# Reading the interface of a minibinder against a fungal oxidoreductase

The target is an NADP-dependent oxidoreductase domain-containing protein from Agaricales: MSAFAPAPPPPTKLGVYRTLSPRAGVHVSPLCLGAMSIGDKWSDFMGSMDKESSFKLLDAYFDMGGNFIDTANNYQDETSEEFIGEWAEKRGVRDQLFIATKYTTLYKRADPAIKQKVQFVGNNIKSMTLSVEASLKKLRTTYIDLFYVHWWDWDTSIEEVMDGLHNLVVQGKVLYLVRVRF

The starting binder is this 70-residue minibinder: DDDDDDDEELKEILKEFKEILKLFPGPIEIKLLLRDDGEPWPKIISFIVDNDWDEDDLEEIIEEFLEELS

The binder's first helix lies against target Lys13, Pro30, Leu31, Ala60 and Met64, while its first strand pairs with the target backbone at Cys32 and Gly34. Binder loops reach target Met49 and Leu57 on one side, and Leu20 through Arg23 on the other.

Every structure here, and every gain, loss or tie, is computed rather than measured. Each variant is made from the reference, meaning the best design so far.

## 1. E16A/F24Q/K31E/R35A

In terms of binding, E16A/F24Q/K31E/R35A presumably makes the binder far inferior to the reference. No reliable bound arrangement emerges, so only the old contacts can guide us. Binder Glu16 hydrogen-bonds to the backbone of target Lys13 and Leu14, Phe24 rests on target Met49, Lys56 and Leu57, and Lys31 forms a salt bridge with target Asp70. Binder Arg35 has no lasting contact. Putting an acid beside Asp70 could hurt, but the four changes cannot be separated.

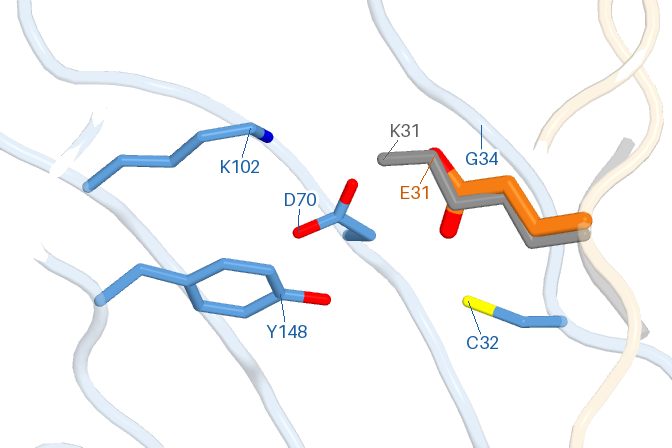
K31E near target Cys32, Asp70 and Lys102, with the old side chain gray, the new one orange and target residues blue. In every panel, a dashed line is a polar contact in that particular model; a bond that most other predictions lack is treated as absent in the text.

## 2. E9F/L33V

The E9F/L33V form is predicted to perform better than the reference. Binder position 9, on the first helix, trades a salt bridge with target Arg18 for packing on target Lys13, Val16 and Pro30. On the strand, Leu33 touched target Leu20, whereas Val33 meets target Pro30 and Phe68 and makes a backbone hydrogen bond with Pro30. Added nonpolar cover and valine's preference for strands could both help. The pair is carried forward.

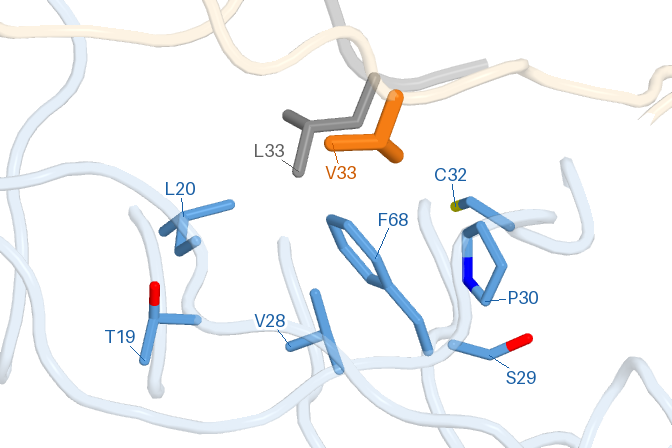
L33V among target Leu20, Pro30 and Phe68.

## 3. L10F/I13V

Under L10F/I13V, the modelled interface becomes stronger. Binder Leu10 had no consistent partner, but Phe10 reaches target Pro30, whose ring suits an aromatic neighbour. One helical turn along, the smaller Val13 keeps target Lys13, Pro30 and Leu31 while letting go of Leu14. The new ring contact is a plausible cause, though not an isolated one. This becomes the reference.

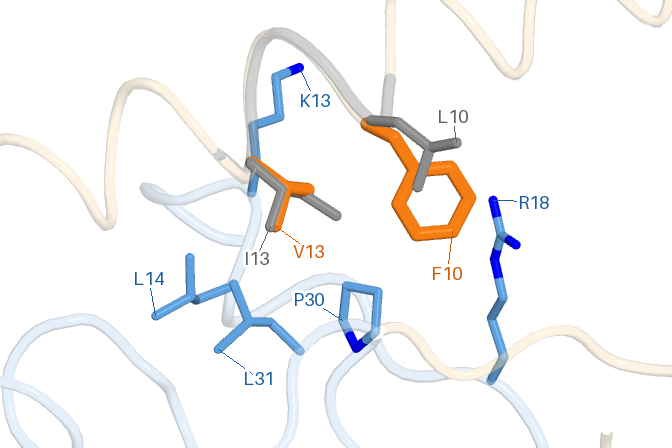
L10F/I13V beside target Lys13, Leu14, Pro30 and Leu31.

## 4. F24Q/R35N

The F24Q/R35N variant is expected to be a weaker binder than the reference. Gln24, in the loop after the binder's helix, hydrogen-bonds to the backbone of target Ser53 and still touches Leu57, but gives up Met49 and Lys56. Binder Asn35 hydrogen-bonds to target Thr19, as Arg35 did. The new polar contacts may not repay the lost aromatic packing, and binder Glu39 also loses its salt bridge to target Arg181.

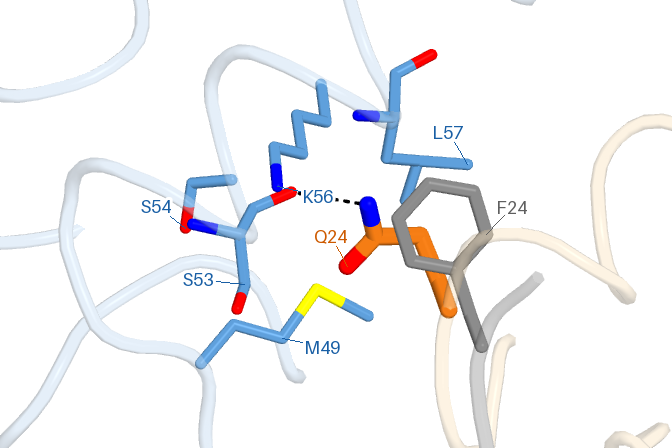
F24Q near target Met49, Ser53, Lys56 and Leu57.

## 5. E29Q/K31F/P40D/I44L

E29Q/K31F/P40D/I44L presumably makes the binder superior to the reference. Both changes on the first strand preserve its backbone pairing. Binder Gln29 removes a negative charge from the region of target Asp70. Phe31 gives up the salt bridge to Asp70, but lies across target Cys32, Gly34 and Asp70 and removes a positive charge near target Lys102.

Binder Asp40 adds a salt bridge to target Arg23, and Leu44, on the second strand, reaches target Phe68. Any of these may contribute, and all four are kept.

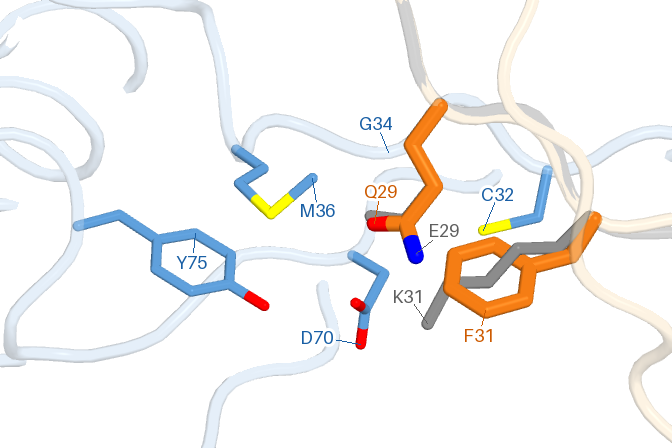
E29Q/K31F over target Cys32, Gly34 and Asp70.

## 6. L14Y/Q29R/F31A/P42A

Against the target, the L14Y/Q29R/F31A/P42A form is predicted to perform worse than the reference. Binder Arg29 and Ala31 retain their backbone hydrogen bonds but lose the packing on target Cys32, Gly34 and Asp70. Binder Tyr14 finds no stable partner, while Ala42 stays on target Leu20 and adds a backbone hydrogen bond. Stripping cover from the paired strands is one reasonable suspect among several.

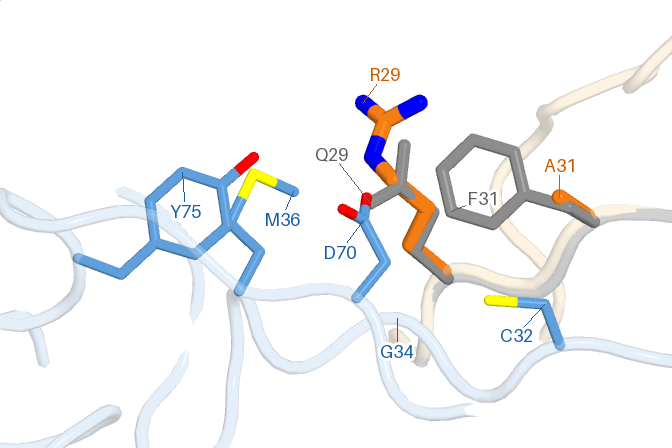
Q29R/F31A over target Cys32, Gly34 and Asp70.

## 7. R35K/G38S

Under R35K/G38S, the computed interface is neither stronger nor weaker. Binder Lys35 still lies against target Arg18, keeping two positive charges together, and loses the hydrogen bond to target Thr19. That bond apparently matters little here. Binder position 38 makes no lasting contact either way, and the reference stays.

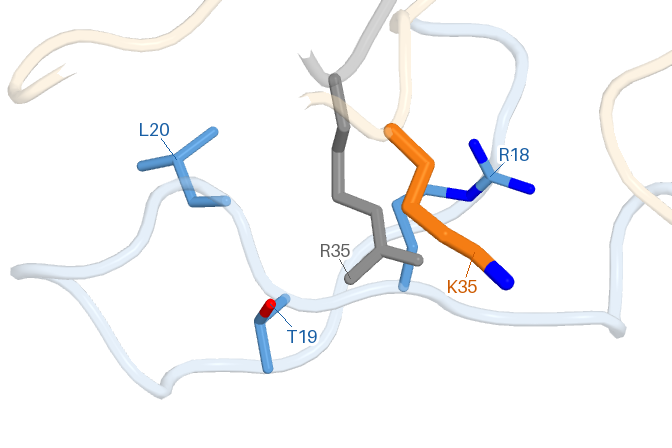
R35K beside target Arg18, Thr19 and Leu20.

## 8. I30V/D40E

The I30V/D40E variant comes out as a weaker predicted binder than the reference. Binder Val30 still touches target Leu31, and Glu40 keeps the backbone hydrogen bond to target Ser21 and the salt bridge to Arg23. The contacts do not explain the drop, although a smaller strand residue or a more flexible acid could carry a cost.

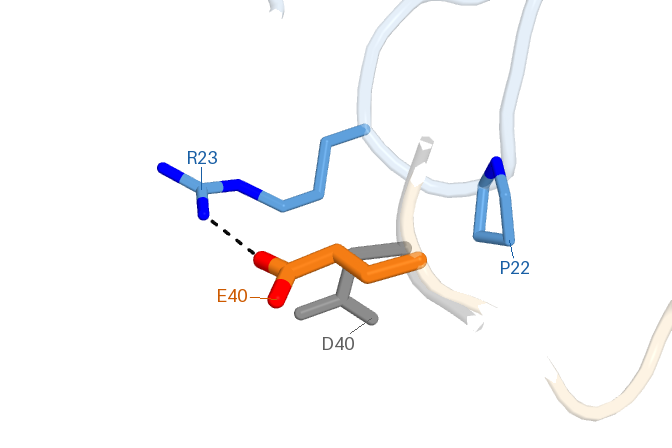
D40E next to target Pro22 and Arg23.

## 9. L14V

For binding, L14V presumably leaves the design inferior to the reference. Binder Leu14 only grazes target Leu31, and Val14 has no regular contact. So small a loss suggests an indirect cause: valine is less comfortable in a helix, and leucine may help support the binder's fold.

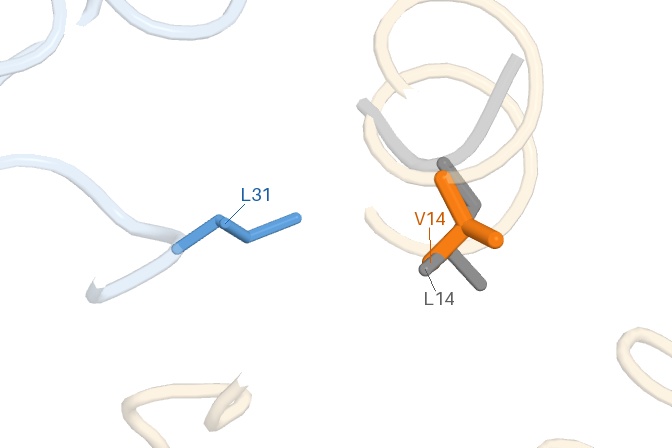
L14V near target Leu31.

## 10. I20E

The I20E form is predicted to perform far worse than the reference. Glu20 occupies the same spot on the binder's helix, against target Ala60 and Met64, but brings a charge to a nonpolar surface, probably at a steep cost in lost hydration. Its neighbours shift too: binder Phe17 loses target Leu33, Phe24 loses target Met49, and Glu16 loses its hydrogen bond to target Leu14. A few new contacts along the helix do not appear to compensate.

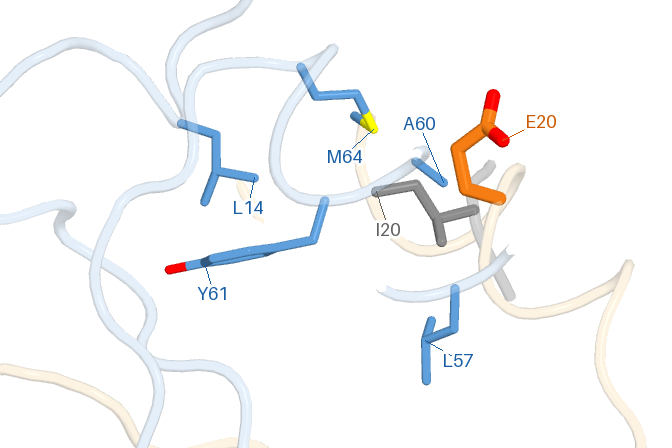
I20E facing target Leu57, Ala60, Tyr61 and Met64.

## 11. R35W

Under R35W, the interface is predicted to become stronger. Binder Arg35 placed a positive charge beside target Arg18 while hydrogen-bonding to Thr19. Trp35 packs on target Arg18, Val28 and Pro30 and hydrogen-bonds to the backbone of Thr19 and Leu20. A broad, uncharged ring likely suits this spot because it ends the repulsion and covers nonpolar surface. Some nearby loop contacts fall away, but this is the new reference.

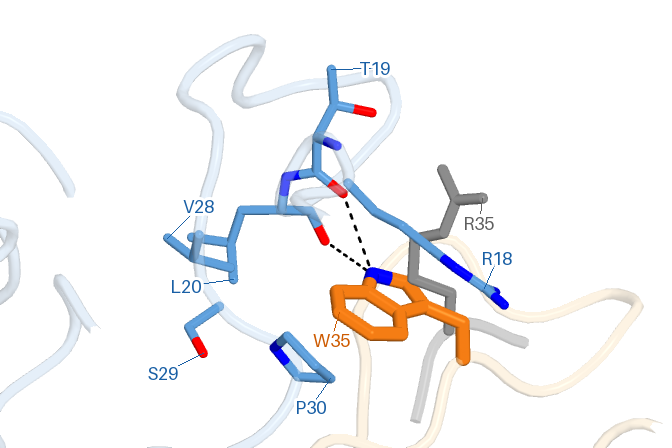
R35W among target Arg18, Thr19, Leu20, Val28 and Pro30.

## 12. F47L/L66I

The F47L/L66I variant is expected to bind more weakly than the reference. These positions, on the binder's second strand and second helix, have no persistent target contact before or after. The interface offers no explanation, though altered packing within the binder might.

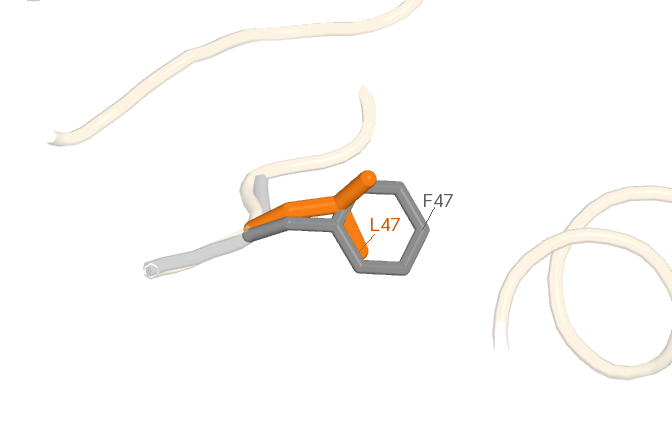
F47L, with no target residue close enough to be drawn.

## 13. F17Y

F17Y presumably makes the binder far inferior to the reference. Binder Phe17 sits on target Leu31 and Leu33, whereas Tyr17 keeps only Leu31, and neighbouring Glu16 loses target Met64. The added hydroxyl gains no hydrogen bond to the target, so it probably crowds a snug, greasy site.

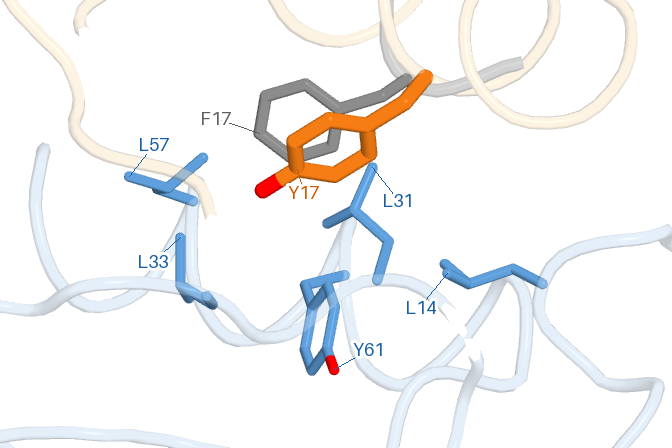
F17Y among target Leu31, Leu33, Leu57 and Tyr61.

## 14. D6E/G26V

The D6E/G26V form performs on a par with the reference in the predictions. Both binder positions acquire partners: Glu6 on the helix forms a salt bridge with target Arg18, and Val26 in the loop touches target Met49. These peripheral contacts may be too exposed to add much. Neither change is kept.

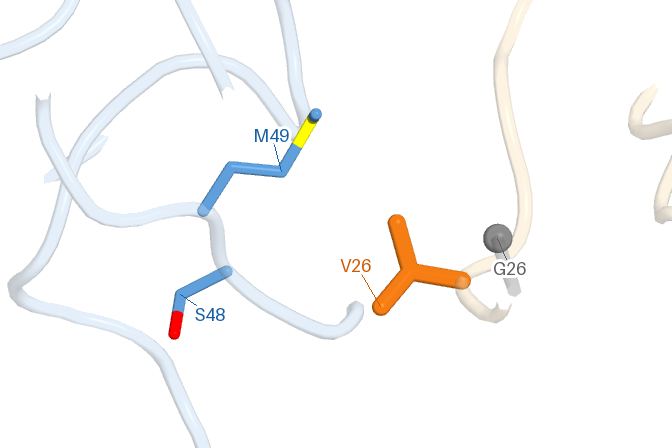
G26V beside target Ser48 and Met49.

## 15. L14V/W35K

Under L14V/W35K, the modelled interface becomes much weaker. Binder Val14 again lacks a partner. Lys35 retains only target Arg18, a like charge, and surrenders the tryptophan's packing on Val28 and Pro30 along with its hydrogen bonds. Binder Trp41 also comes off target Leu20 and Ser21. The drop exceeds that from L14V alone earlier, which suggests that losing Trp35 adds to the damage.

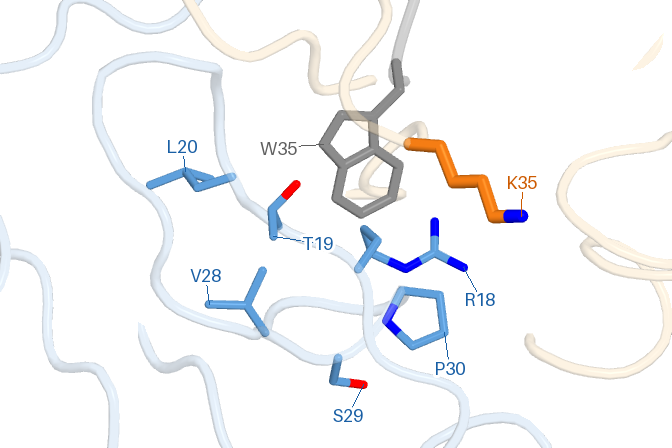
W35K near target Arg18, Val28 and Pro30.

## 16. L14V

The L14V variant, now with Trp35 in place, is a weaker predicted binder than the reference. Beyond the faint touch on target Leu31, binder Phe10 loses target Pro30, and Glu16 loses Met64 and its hydrogen bond to target Leu14. Binder Asp36 gains a salt bridge to target Arg181, apparently not enough. Binder Leu14 may help seat the whole helix.

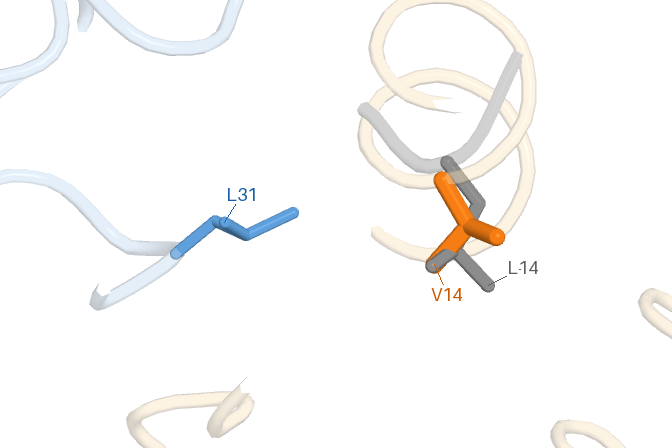
L14V and nearby target Leu31.

## 17. I20V/W35N

I20V/W35N presumably leaves binding inferior to that of the reference. Binder Val20 still meets target Ala60 and Met64, with less bulk. Asn35 keeps target Arg18 and a hydrogen bond to the Thr19 backbone but cannot reach Val28 or Pro30, and binder Trp41 slips off target Leu20, Ser21 and Ala24. Both changes shrink a side chain, and either could be responsible.

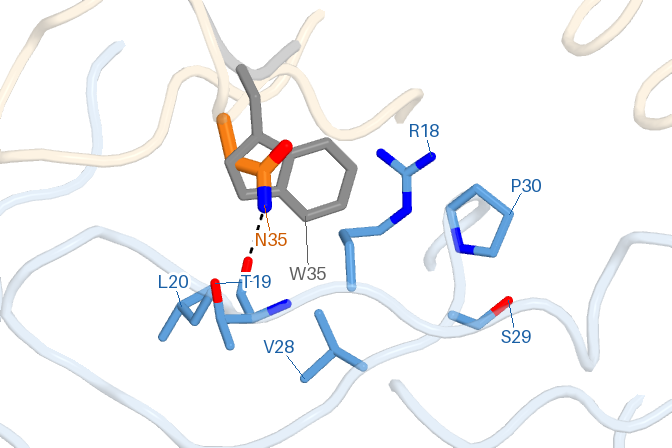
W35N beside target Arg18, Thr19, Val28 and Pro30.

## What this target wants

The best design is variant 11, which carries E9F/L10F/I13V/E29Q/K31F/L33V/R35W/P40D/I44L. It is predicted to bind far better than the start, with a confidently modelled interface.

Its sequence is: DDDDDDDEFFKEVLKEFKEILKLFPGPIQIFLVLWDDGEDWPKLISFIVDNDWDEDDLEEIIEEFLEELS

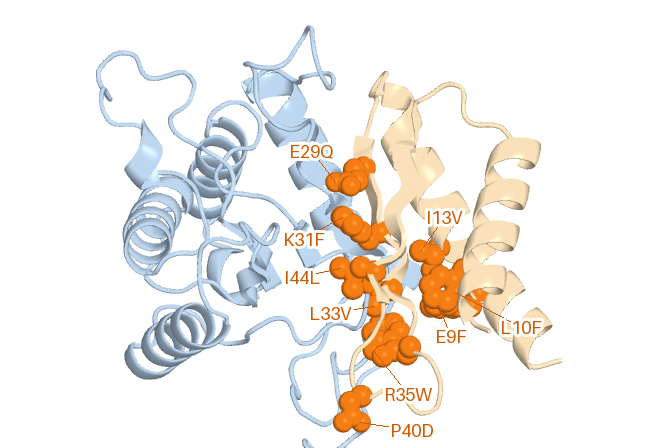
The final complex, with the target pale blue, the binder pale orange and side chains that differ from the start as orange spheres.

The predictions favor nonpolar cover around a paired strand. The clearest single-change evidence supports binder Phe17 on target Leu31 and Leu33, Ile20 on target Ala60 and Met64, and Trp35 across target Arg18, Val28 and Pro30. Binder Leu14 is also worth keeping, despite hardly reaching the target.

Evidence from combined changes supports binder Phe9, Phe10 and Val13 around target Pro30, and Phe24 on target Met49 and Leu57. It also supports neutral Gln29, aromatic Phe31 and Val33 along the strand, with Asp40 near target Ser21 and Leu44 on target Phe68.

The predictions argue against a charge at binder position 20, a hydroxyl on the ring at 17, valine at 14, and a basic side chain at 35 in place of tryptophan. Extra contacts at the rim bring no clear predicted gain, so preserve the backbone pairing and the close nonpolar fit first.